# Strand-pairing minibinder against a Streptomyces EEP-family protein

The target is an endonuclease/exonuclease/phosphatase family protein from Streptomyces, possibly one domain of a longer chain. Enzymes of this family typically cut phosphodiester bonds with the help of metal ions. The binder is a 64-residue minibinder. Both the structures and the verdicts on binding below were computed, not measured.

Target sequence: EYPDGGSEDRGYLAVTTLVGGRPVRVFNTHLAQRRQEEVRAGQVEVLAAEVARHDRAIVLGDFNAVPRAPELGPMWALAADTDPGCRASTARTDACTTTTDWDSKFDYVFLRGITARTHRVRPSPHSDHHLLHTDLNQD

Starting binder sequence: MRKIIYLYLGVGPAKLVINDDDDDDDDTMSVTLFNKNDDDDDDDDDEARAIDDDGDIEYEVGRL

Predicted starting complex, target first:
Amino acid sequence: EYPDGGSEDRGYLAVTTLVGGRPVRVFNTHLAQRRQEEVRAGQVEVLAAEVARHDRAIVLGDFNAVPRAPELGPMWALAADTDPGCRASTARTDACTTTTDWDSKFDYVFLRGITARTHRVRPSPHSDHHLLHTDLNQD
Amino acid sequence: MRKIIYLYLGVGPAKLVINDDDDDDDDTMSVTLFNKNDDDDDDDDDEARAIDDDGDIEYEVGRL
Repeated sequence: EYPDGGSEDRGYLAVTTLVGGRPVRVFNTHLAQRRQEEVRAGQVEVLAAEVARHDRAIVLGDFNAVPRAPELGPMWALAADTDPGCRASTARTDACTTTTDWDSKFDYVFLRGITARTHRVRPSPHSDHHLLHTDLNQD
Repeated sequence: MRKIIYLYLGVGPAKLVINDDDDDDDDTMSVTLFNKNDDDDDDDDDEARAIDDDGDIEYEVGRL
């Protein structure tokens, strides 16, 4: 919720689907942008509480935060990003493949109880964000 | 069997492809994330929705 009580609400979309007969909960979100760190932290806390209810989950979207941003801590506690070099402890973006035209990583595919086989990031002519593509392992 | 699910939240869709083909020795899931420019105007907001290729996916929308 924005500090000034604005009408901008962020949400998430969630579905459950079966992969190899086992359920996976998939969350898609787009968090508050710019220097709204406190708002974004609250959003992450709500989202993480929902994600924690599922032992197999994918949480994806534009988190509007770099990997080391403190507000992403609850997500890193529950899940790992598909970028194999990217962790909460990564202080610089050169260990994480960036996802925007201005060389920042804002876009994530967080995996809980699932592992990634591939992680690919490609620039897009239709957006200043890059395309993320990942193939996931089935256990 | 191949199943495609689109997750559409605002203007930044995600596409999931589930390949559960018994002719192949791997069941796989692929995810593609397409995010729109961050400083787009809010005047033309789309509601969240999920669509699959056989039309019976159930989805939930939550507030943050």

The site on the target was mostly exposed strand. One stretch ran from G11 to V19, with V26, N28 and H30 beside it and L131 to L136 further along. Nonpolar side chains such as L13, V15, V26, I58 and L60 sat close to a polar patch of D62, D107, S127, D128 and H129. The helix residues Q43, V46 and L47 formed one border. In the starting design, the binder's strand 3 paired with the target's 132–136 stretch, and its C-terminal end paired with 10–14.

Each step below was compared with the working design of that moment, which changed only when a step says so.

## Step 1: Y8F + E60G + G62T

On the binder's strand 1, Y8 only grazed the target's L13 and N28. On strand 5, E60 paired with A14 through the backbone and formed a salt bridge with R25, while G62 paired with Y12. There was reason to expect this triple substitution to make binding much weaker, so the working design stayed as it was. The variant had no reliable modelled pose. Glycine left position 60 without a side chain, which may have contributed, but the three changes cannot be separated.

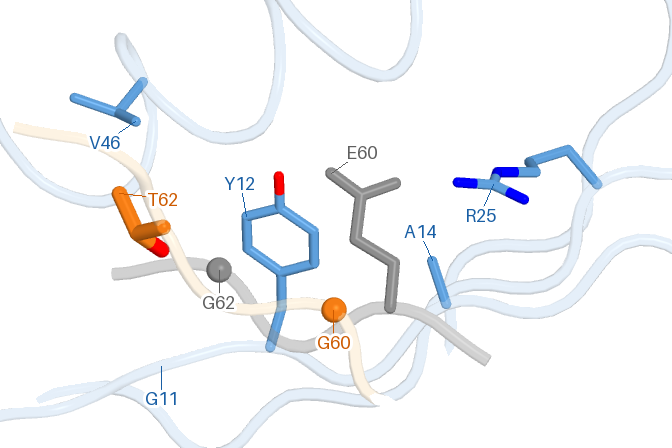
E60G and G62T laid onto the earlier design's pose, with the old side chains gray, the new ones orange and the target's G11, Y12, A14, R25 and V46 blue. Throughout, dashed lines are the polar contacts of just the one model drawn; the description keeps to bonds found in a majority of the models.

## Step 2: L16F + K36E

L16, on strand 2, rested against the target's V26. K36, in a loop, made slight contact with S127 and H129. This pair was predicted to hurt binding, and the working design was kept. The new side chains could not be placed with confidence. Phenylalanine is bulkier than leucine and may have fitted poorly beside V26, though K36E also reversed a charge.

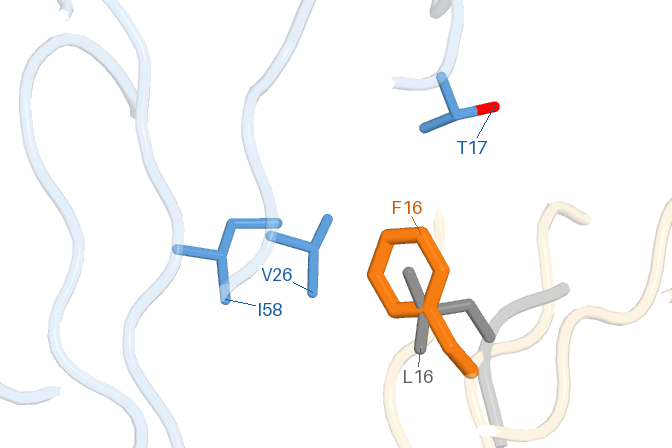
L16F near the target's T17, V26 and I58.

## Step 3: V31G + N35H + E60M

V31, on strand 3, paired with the target's T134 and covered it. N35, in a loop, touched D62, D107 and H129, with hydrogen bonds to D107 and, through its backbone, to S127. E60 held A14 and R25 as before. The affinity conferred by the trio was predicted to trail that of the working design by a wide margin, so nothing was carried forward. No trustworthy pose emerged. Glycine removed the nonpolar side chain at 31, a plausible part of the loss.

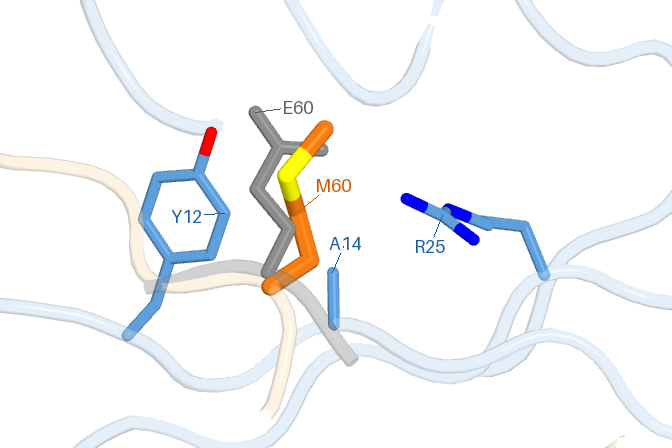
E60M near the target's Y12, A14 and R25.

## Step 4: N37D + A48R + Y59L

All three positions lay in loops. N37 sat against the target's D128, A48 brushed L13, and Y59 covered L13 more fully. The variant's affinity was estimated to be lower than that of the working design, which remained in place. Its contacts could not be modelled reliably. N37D set a negative charge near the acidic D128, a likely source of repulsion, but the other two substitutions may share the blame.

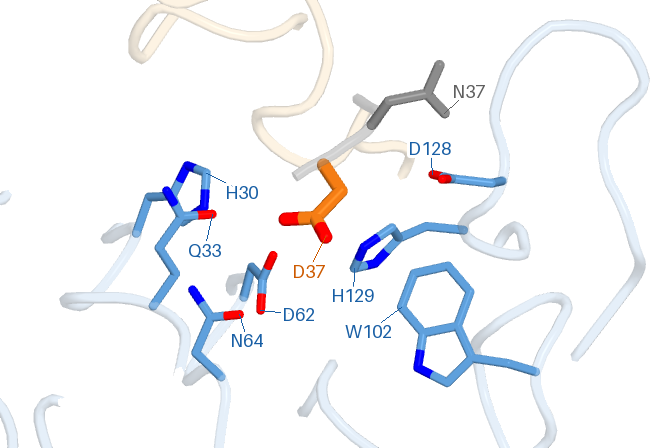
N37D near the target's H30, Q33, D62, N64, W102, D128 and H129.

## Step 5: V31H + N37Y + Y59I

The same working design was altered again at V31 (paired with T134), N37 (against D128) and Y59 (against L13). The computed ranking marked this variant as affinity-lowering, and it was set aside. Again there was no dependable pose. Histidine put a polar side chain where a nonpolar one had been, which may have suited position 31 less well. The separate effects of N37Y and Y59I remained unknown.

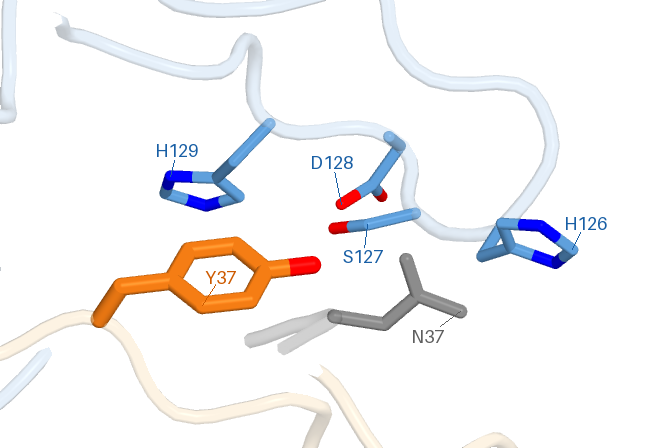
N37Y laid onto the earlier design's pose, near the target's H126, S127, D128 and H129.

## Step 6: L9Y + N35V

L9, in the loop after strand 1, covered the target's N28 and T29. N35 still had its contacts with D62, D107 and H129 and its hydrogen bonds to D107 and S127. The variant's binding was predicted to outperform the working design, and both substitutions were carried forward.

Y9 spread over G11, Y12, L13, N28, T29 and H30. Its side chain hydrogen-bonded to the backbone of D9 and G11, and its own backbone bonded to N28. V35 gave up D107 but kept D62, H129 and the backbone bond to S127. Tyrosine's large ring and polar hydroxyl probably suited this mixed surface, although N35V was not tested separately.

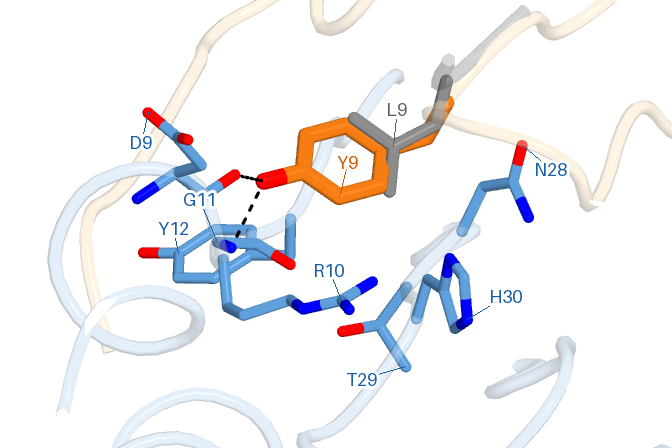
L9Y near the target's D9, R10, G11, Y12, N28, T29 and H30.

## Step 7: D20E + E60M

D20, near the end of strand 2, touched the target's V19 and hydrogen-bonded to the backbone of G20. E60 kept its pairing with A14 and its salt bridge with R25. There was reason to expect binding neither stronger nor weaker, and the working design did not change. E20 retained the bond to G20. M60 lost the salt bridge but kept the A14 pairing and gained contact with Y12, which may have made up for the lost charge.

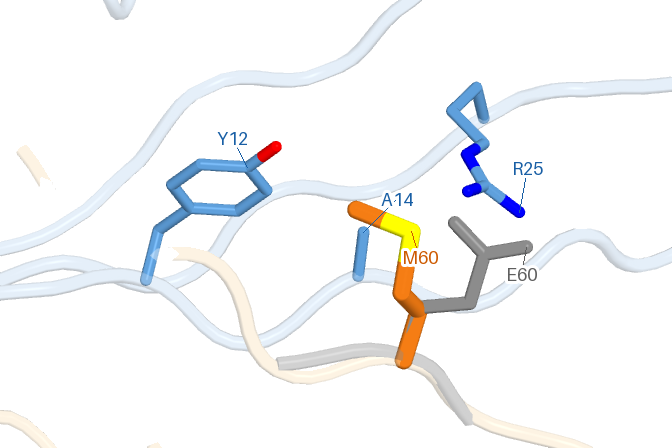
E60M near the target's Y12, A14 and R25.

## Step 8: Y8V + A14L

Y8 still only skimmed the target's L13 and N28, while A14, on strand 2, sat against L60. This pair was predicted to hurt binding, and the working design stood. L14 reached both N28 and L60, but Y9 lost its packing and backbone hydrogen bond at N28, and L7 also left that residue. The larger leucine may have crowded its neighbors around N28.

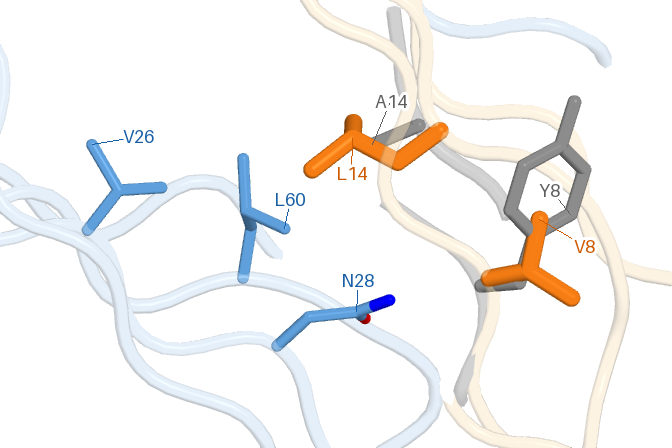
Y8V and A14L near the target's V26, N28 and L60.

## Step 9: Y8R + V31G + E60K

Y8 had its usual light contacts. V31 paired with the target's T134 and now also made a backbone hydrogen bond to H133. E60 bridged to R25. The affinity conferred by this trio was predicted to fall far short of the working design's, so it was dropped. The pose was too uncertain to read contacts from. Lysine at 60 would place a positive charge near the positive R25, a probable handicap, alongside the side chain lost at 31.

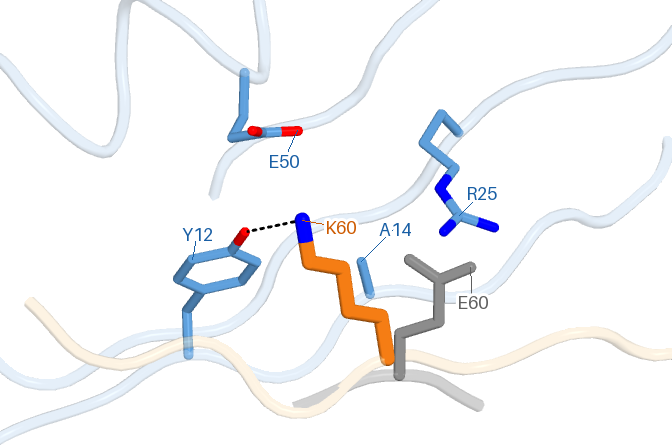
E60K near the target's Y12, A14, R25 and E50.

## Step 10: K3R + G12V + V31I

K3, on strand 1, barely met the target's T17. G12, in a loop, made a backbone hydrogen bond to N28, and V31 had the contacts just described. The variant's affinity was estimated to be higher than that of the working design, and all three substitutions were adopted.

R3 hydrogen-bonded to T17 and to the backbone of L18. V12 kept its bond to N28 and added contact with H30 and G61. I31 kept its pairing and covered I58, L60, T134 and L136. The added nonpolar surface at 12 and 31 probably helped, but the shares of the three were not resolved.

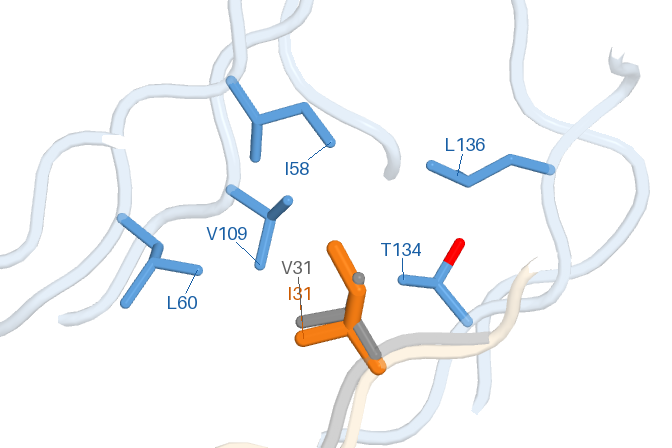
V31I near the target's I58, L60, V109, T134 and L136.

## Step 11: F34E + D56S

F34, in the loop after strand 3, leaned on the target's L131. D56, also in a loop, had no steady contact. The computed ranking marked this variant as affinity-preserving, and the working design was retained. E34 still touched L131, S56 touched nothing, and N37 gained a hydrogen bond to S127. Contact with L131 apparently did not depend on an aromatic ring.

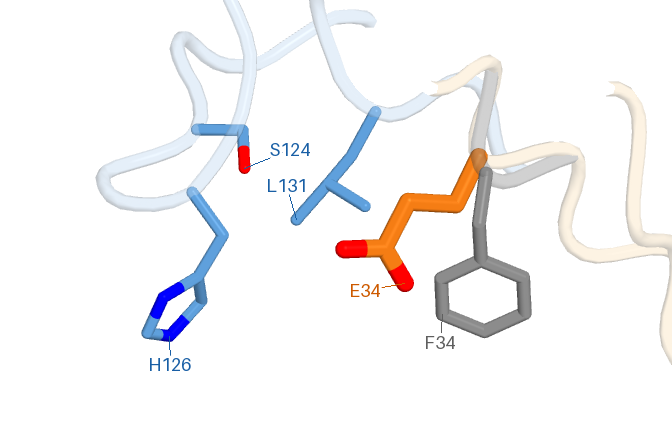
F34E near the target's S124, H126 and L131.

## Step 12: Y9N + L16T

Y9 covered the target's G11, Y12, N28, T29 and H30 and hydrogen-bonded to the backbone of G11. L16 rested on V26. The variant's binding was predicted to underperform the working design badly, so Y9 and L16 stayed. N9 kept only the bond to G11, and T16 met L60 instead of V26. Both new side chains were smaller, and the lost nonpolar and aromatic coverage probably mattered.

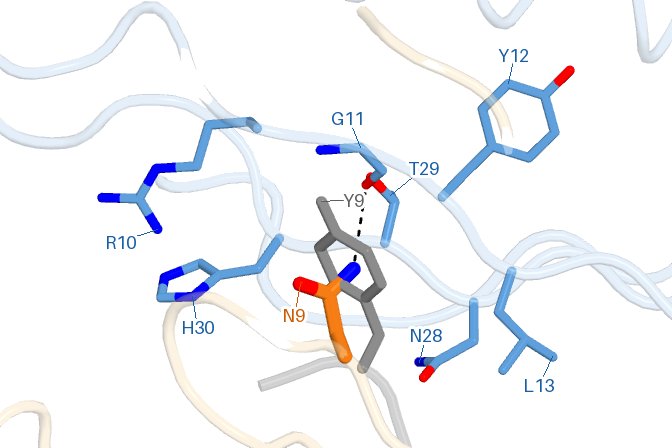
Y9N near the target's R10, G11, Y12, L13, N28, T29 and H30.

## Step 13: M29I + A50L

M29, on strand 3, paired with the target's L136 and packed against V19, I58 and L136. A50, on strand 4, touched L13. There was reason to expect weaker binding from this pair, and it was not carried forward. I29 kept the pairing but no longer reached I58, while L50 added V15 to its contact with L13. The lost contact with I58 may have outweighed that gain.

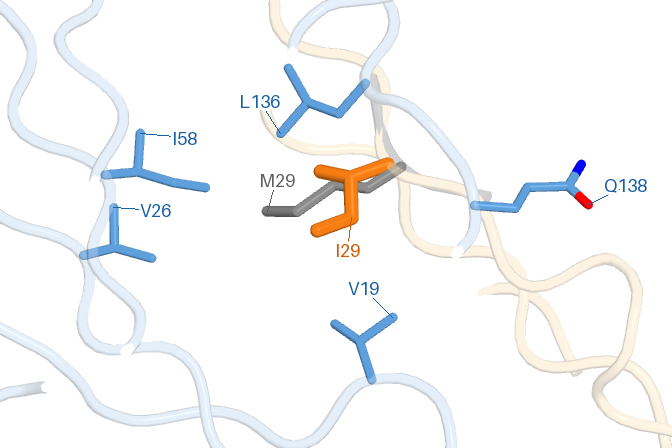
M29I near the target's V19, V26, I58, L136 and Q138.

## Step 14: D20E + T32I + D38E

D20 hydrogen-bonded to the backbone of the target's G20. T32, on strand 3, bonded to H133 and touched L131. D38, in a loop, sat near the like-charged D62. Together these substitutions were not predicted to change binding, and the working design held. E20 only skimmed L18, and I32 traded its hydrogen bond for packing on H133. E38 bonded to H30 but remained near D62. Gains and losses may simply have balanced.

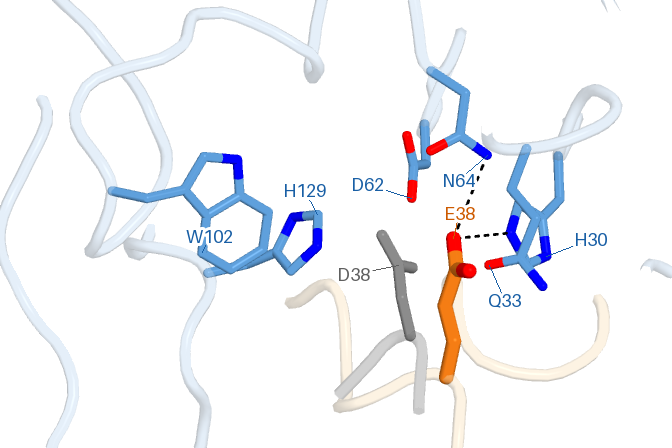
D38E near the target's H30, Q33, D62, N64, W102 and H129.

## Step 15: L33W + F34V + V61R

L33, on strand 3, paired with the target's L132 and covered G61. F34 leaned on L131, and V61, on strand 5, grazed Y12. The affinity conferred by this trio was predicted to trail that of the working design, so it was rejected. W33 kept its pairing and spread over L60, G61, D107, V109 and L132, while V34 added H129 and H130. R61 still only grazed Y12. These contacts do not explain the loss.

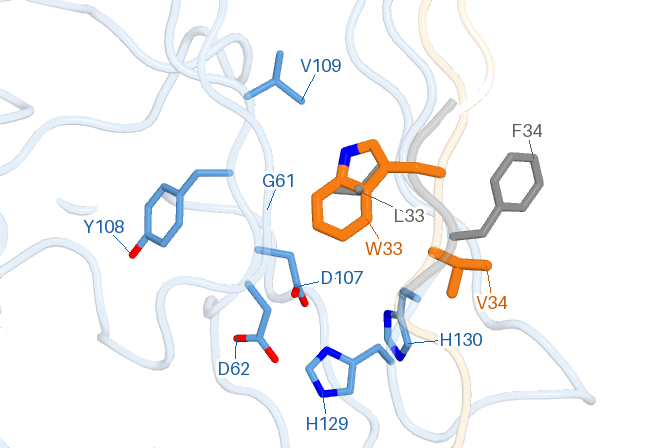
L33W and F34V near the target's G61, D62, D107, Y108, V109, H129 and H130.

## Step 16: D20E + D24G

D20 kept its bond to the backbone of the target's G20, and D24, in a nearby loop, had no steady contact. The variant's affinity was estimated to be close to that of the working design, which was left alone. E20 lost the bond and barely met L18, while the binder's D27 gained one to the backbone of G20. That replacement may have offset the loss.

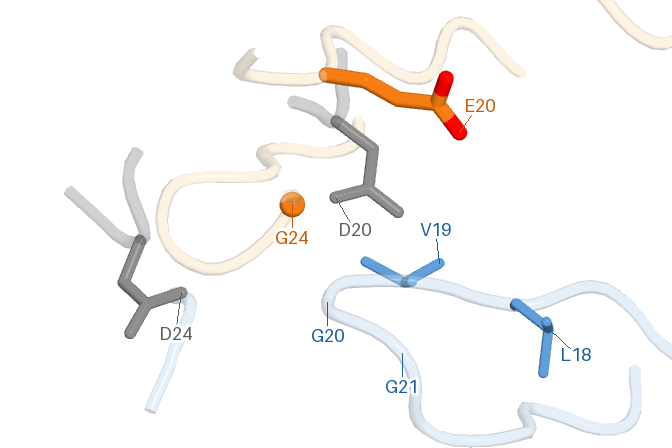
D20E and D24G near the target's L18, V19, G20 and G21.

## Step 17: D20E + A48P

D20 again bonded to the backbone of the target's G20, and A48 now packed on L13. The computed ranking marked this variant as affinity-enhancing, and both substitutions joined the working design. E20 had no steady contact. P48 stayed on L13, Y9 also reached L13, and D27 bonded to the backbone of G20. Proline is more rigid than alanine and may have steadied the loop, but A48P was never tried alone.

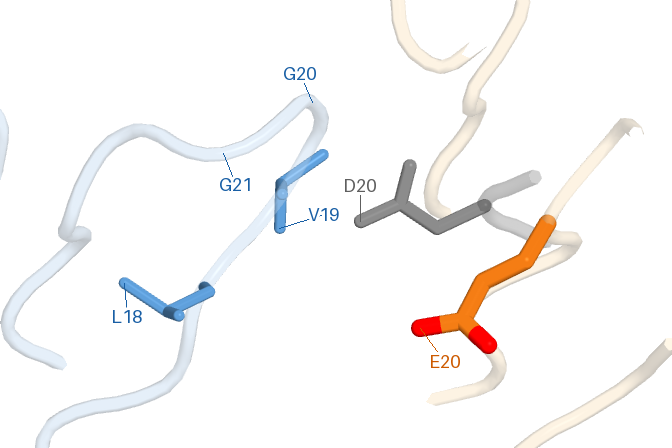
D20E near the target's L18, V19, G20 and G21.

## Step 18: L7D + V11Y + L64M

L7, on strand 1, packed on the target's L13, V15 and N28. V11, in a loop, grazed H30. L64, at the C-terminus, paired with R10 and covered G11, Y12, Q43, V46 and L47. The variant's binding was predicted to underperform the working design by a wide margin, and it was not adopted. D7 lost all steady contact, Y11 gained R10 and H30, and M64 kept most of its predecessor's surroundings. A charged side chain among nonpolar neighbors was probably costly at position 7.

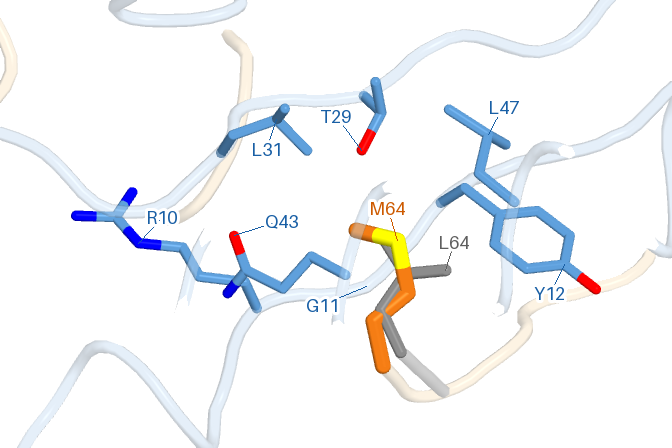
L64M near the target's R10, G11, Y12, T29, L31, Q43 and L47.

## The best design

The best design was the one reached at step 17. It carried K3R, L9Y, G12V, D20E, V31I, N35V and A48P, and was predicted to bind far more strongly than the start.

Final binder sequence: MRRIIYLYYGVVPAKLVINEDDDDDDDTMSITLFVKNDDDDDDDDDEPRAIDDDGDIEYEVGRL

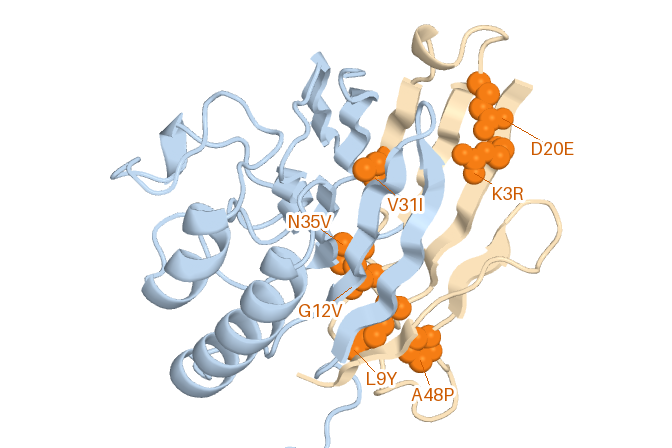
The whole final complex, with the target pale blue, the binder pale orange and the side chains that differ from the start as orange spheres.

## What this target wants from a binder

The predictions favored a large aromatic side chain at position 9, where tyrosine covered the target's 11–13 and 28–30 stretches and also made polar contacts. Asparagine there coincided with a large loss, though L16T came with it. Position 31 favored a branched nonpolar side chain facing I58, L60, T134 and L136. Isoleucine appeared in an improved variant, while glycine and histidine appeared only in weaker ones.

Nonpolar side chains also looked suitable at positions 7, 16, 29 and 64, which met L13, V15, V26, I58 and the V46–L47 border. A charge at 7 is best avoided. At 16, neither a larger ring nor a smaller polar group accompanied success. Arginine at 3, valine at 12 and 35, and proline at 48 all came in with improved variants, but none was tested alone.

Some positions seemed tolerant. Position 20 accepted glutamate, and 34 accepted glutamate in place of phenylalanine. Position 60 accepted methionine in one pairing, so its salt bridge with R25 seemed dispensable, but glycine and lysine appeared only in much weaker variants. Near D62 and D128, extra negative charge is a sensible thing to avoid, although D38 persisted there. More contact was no guarantee either: A14L and L33W both widened their reach in variants predicted to bind less well.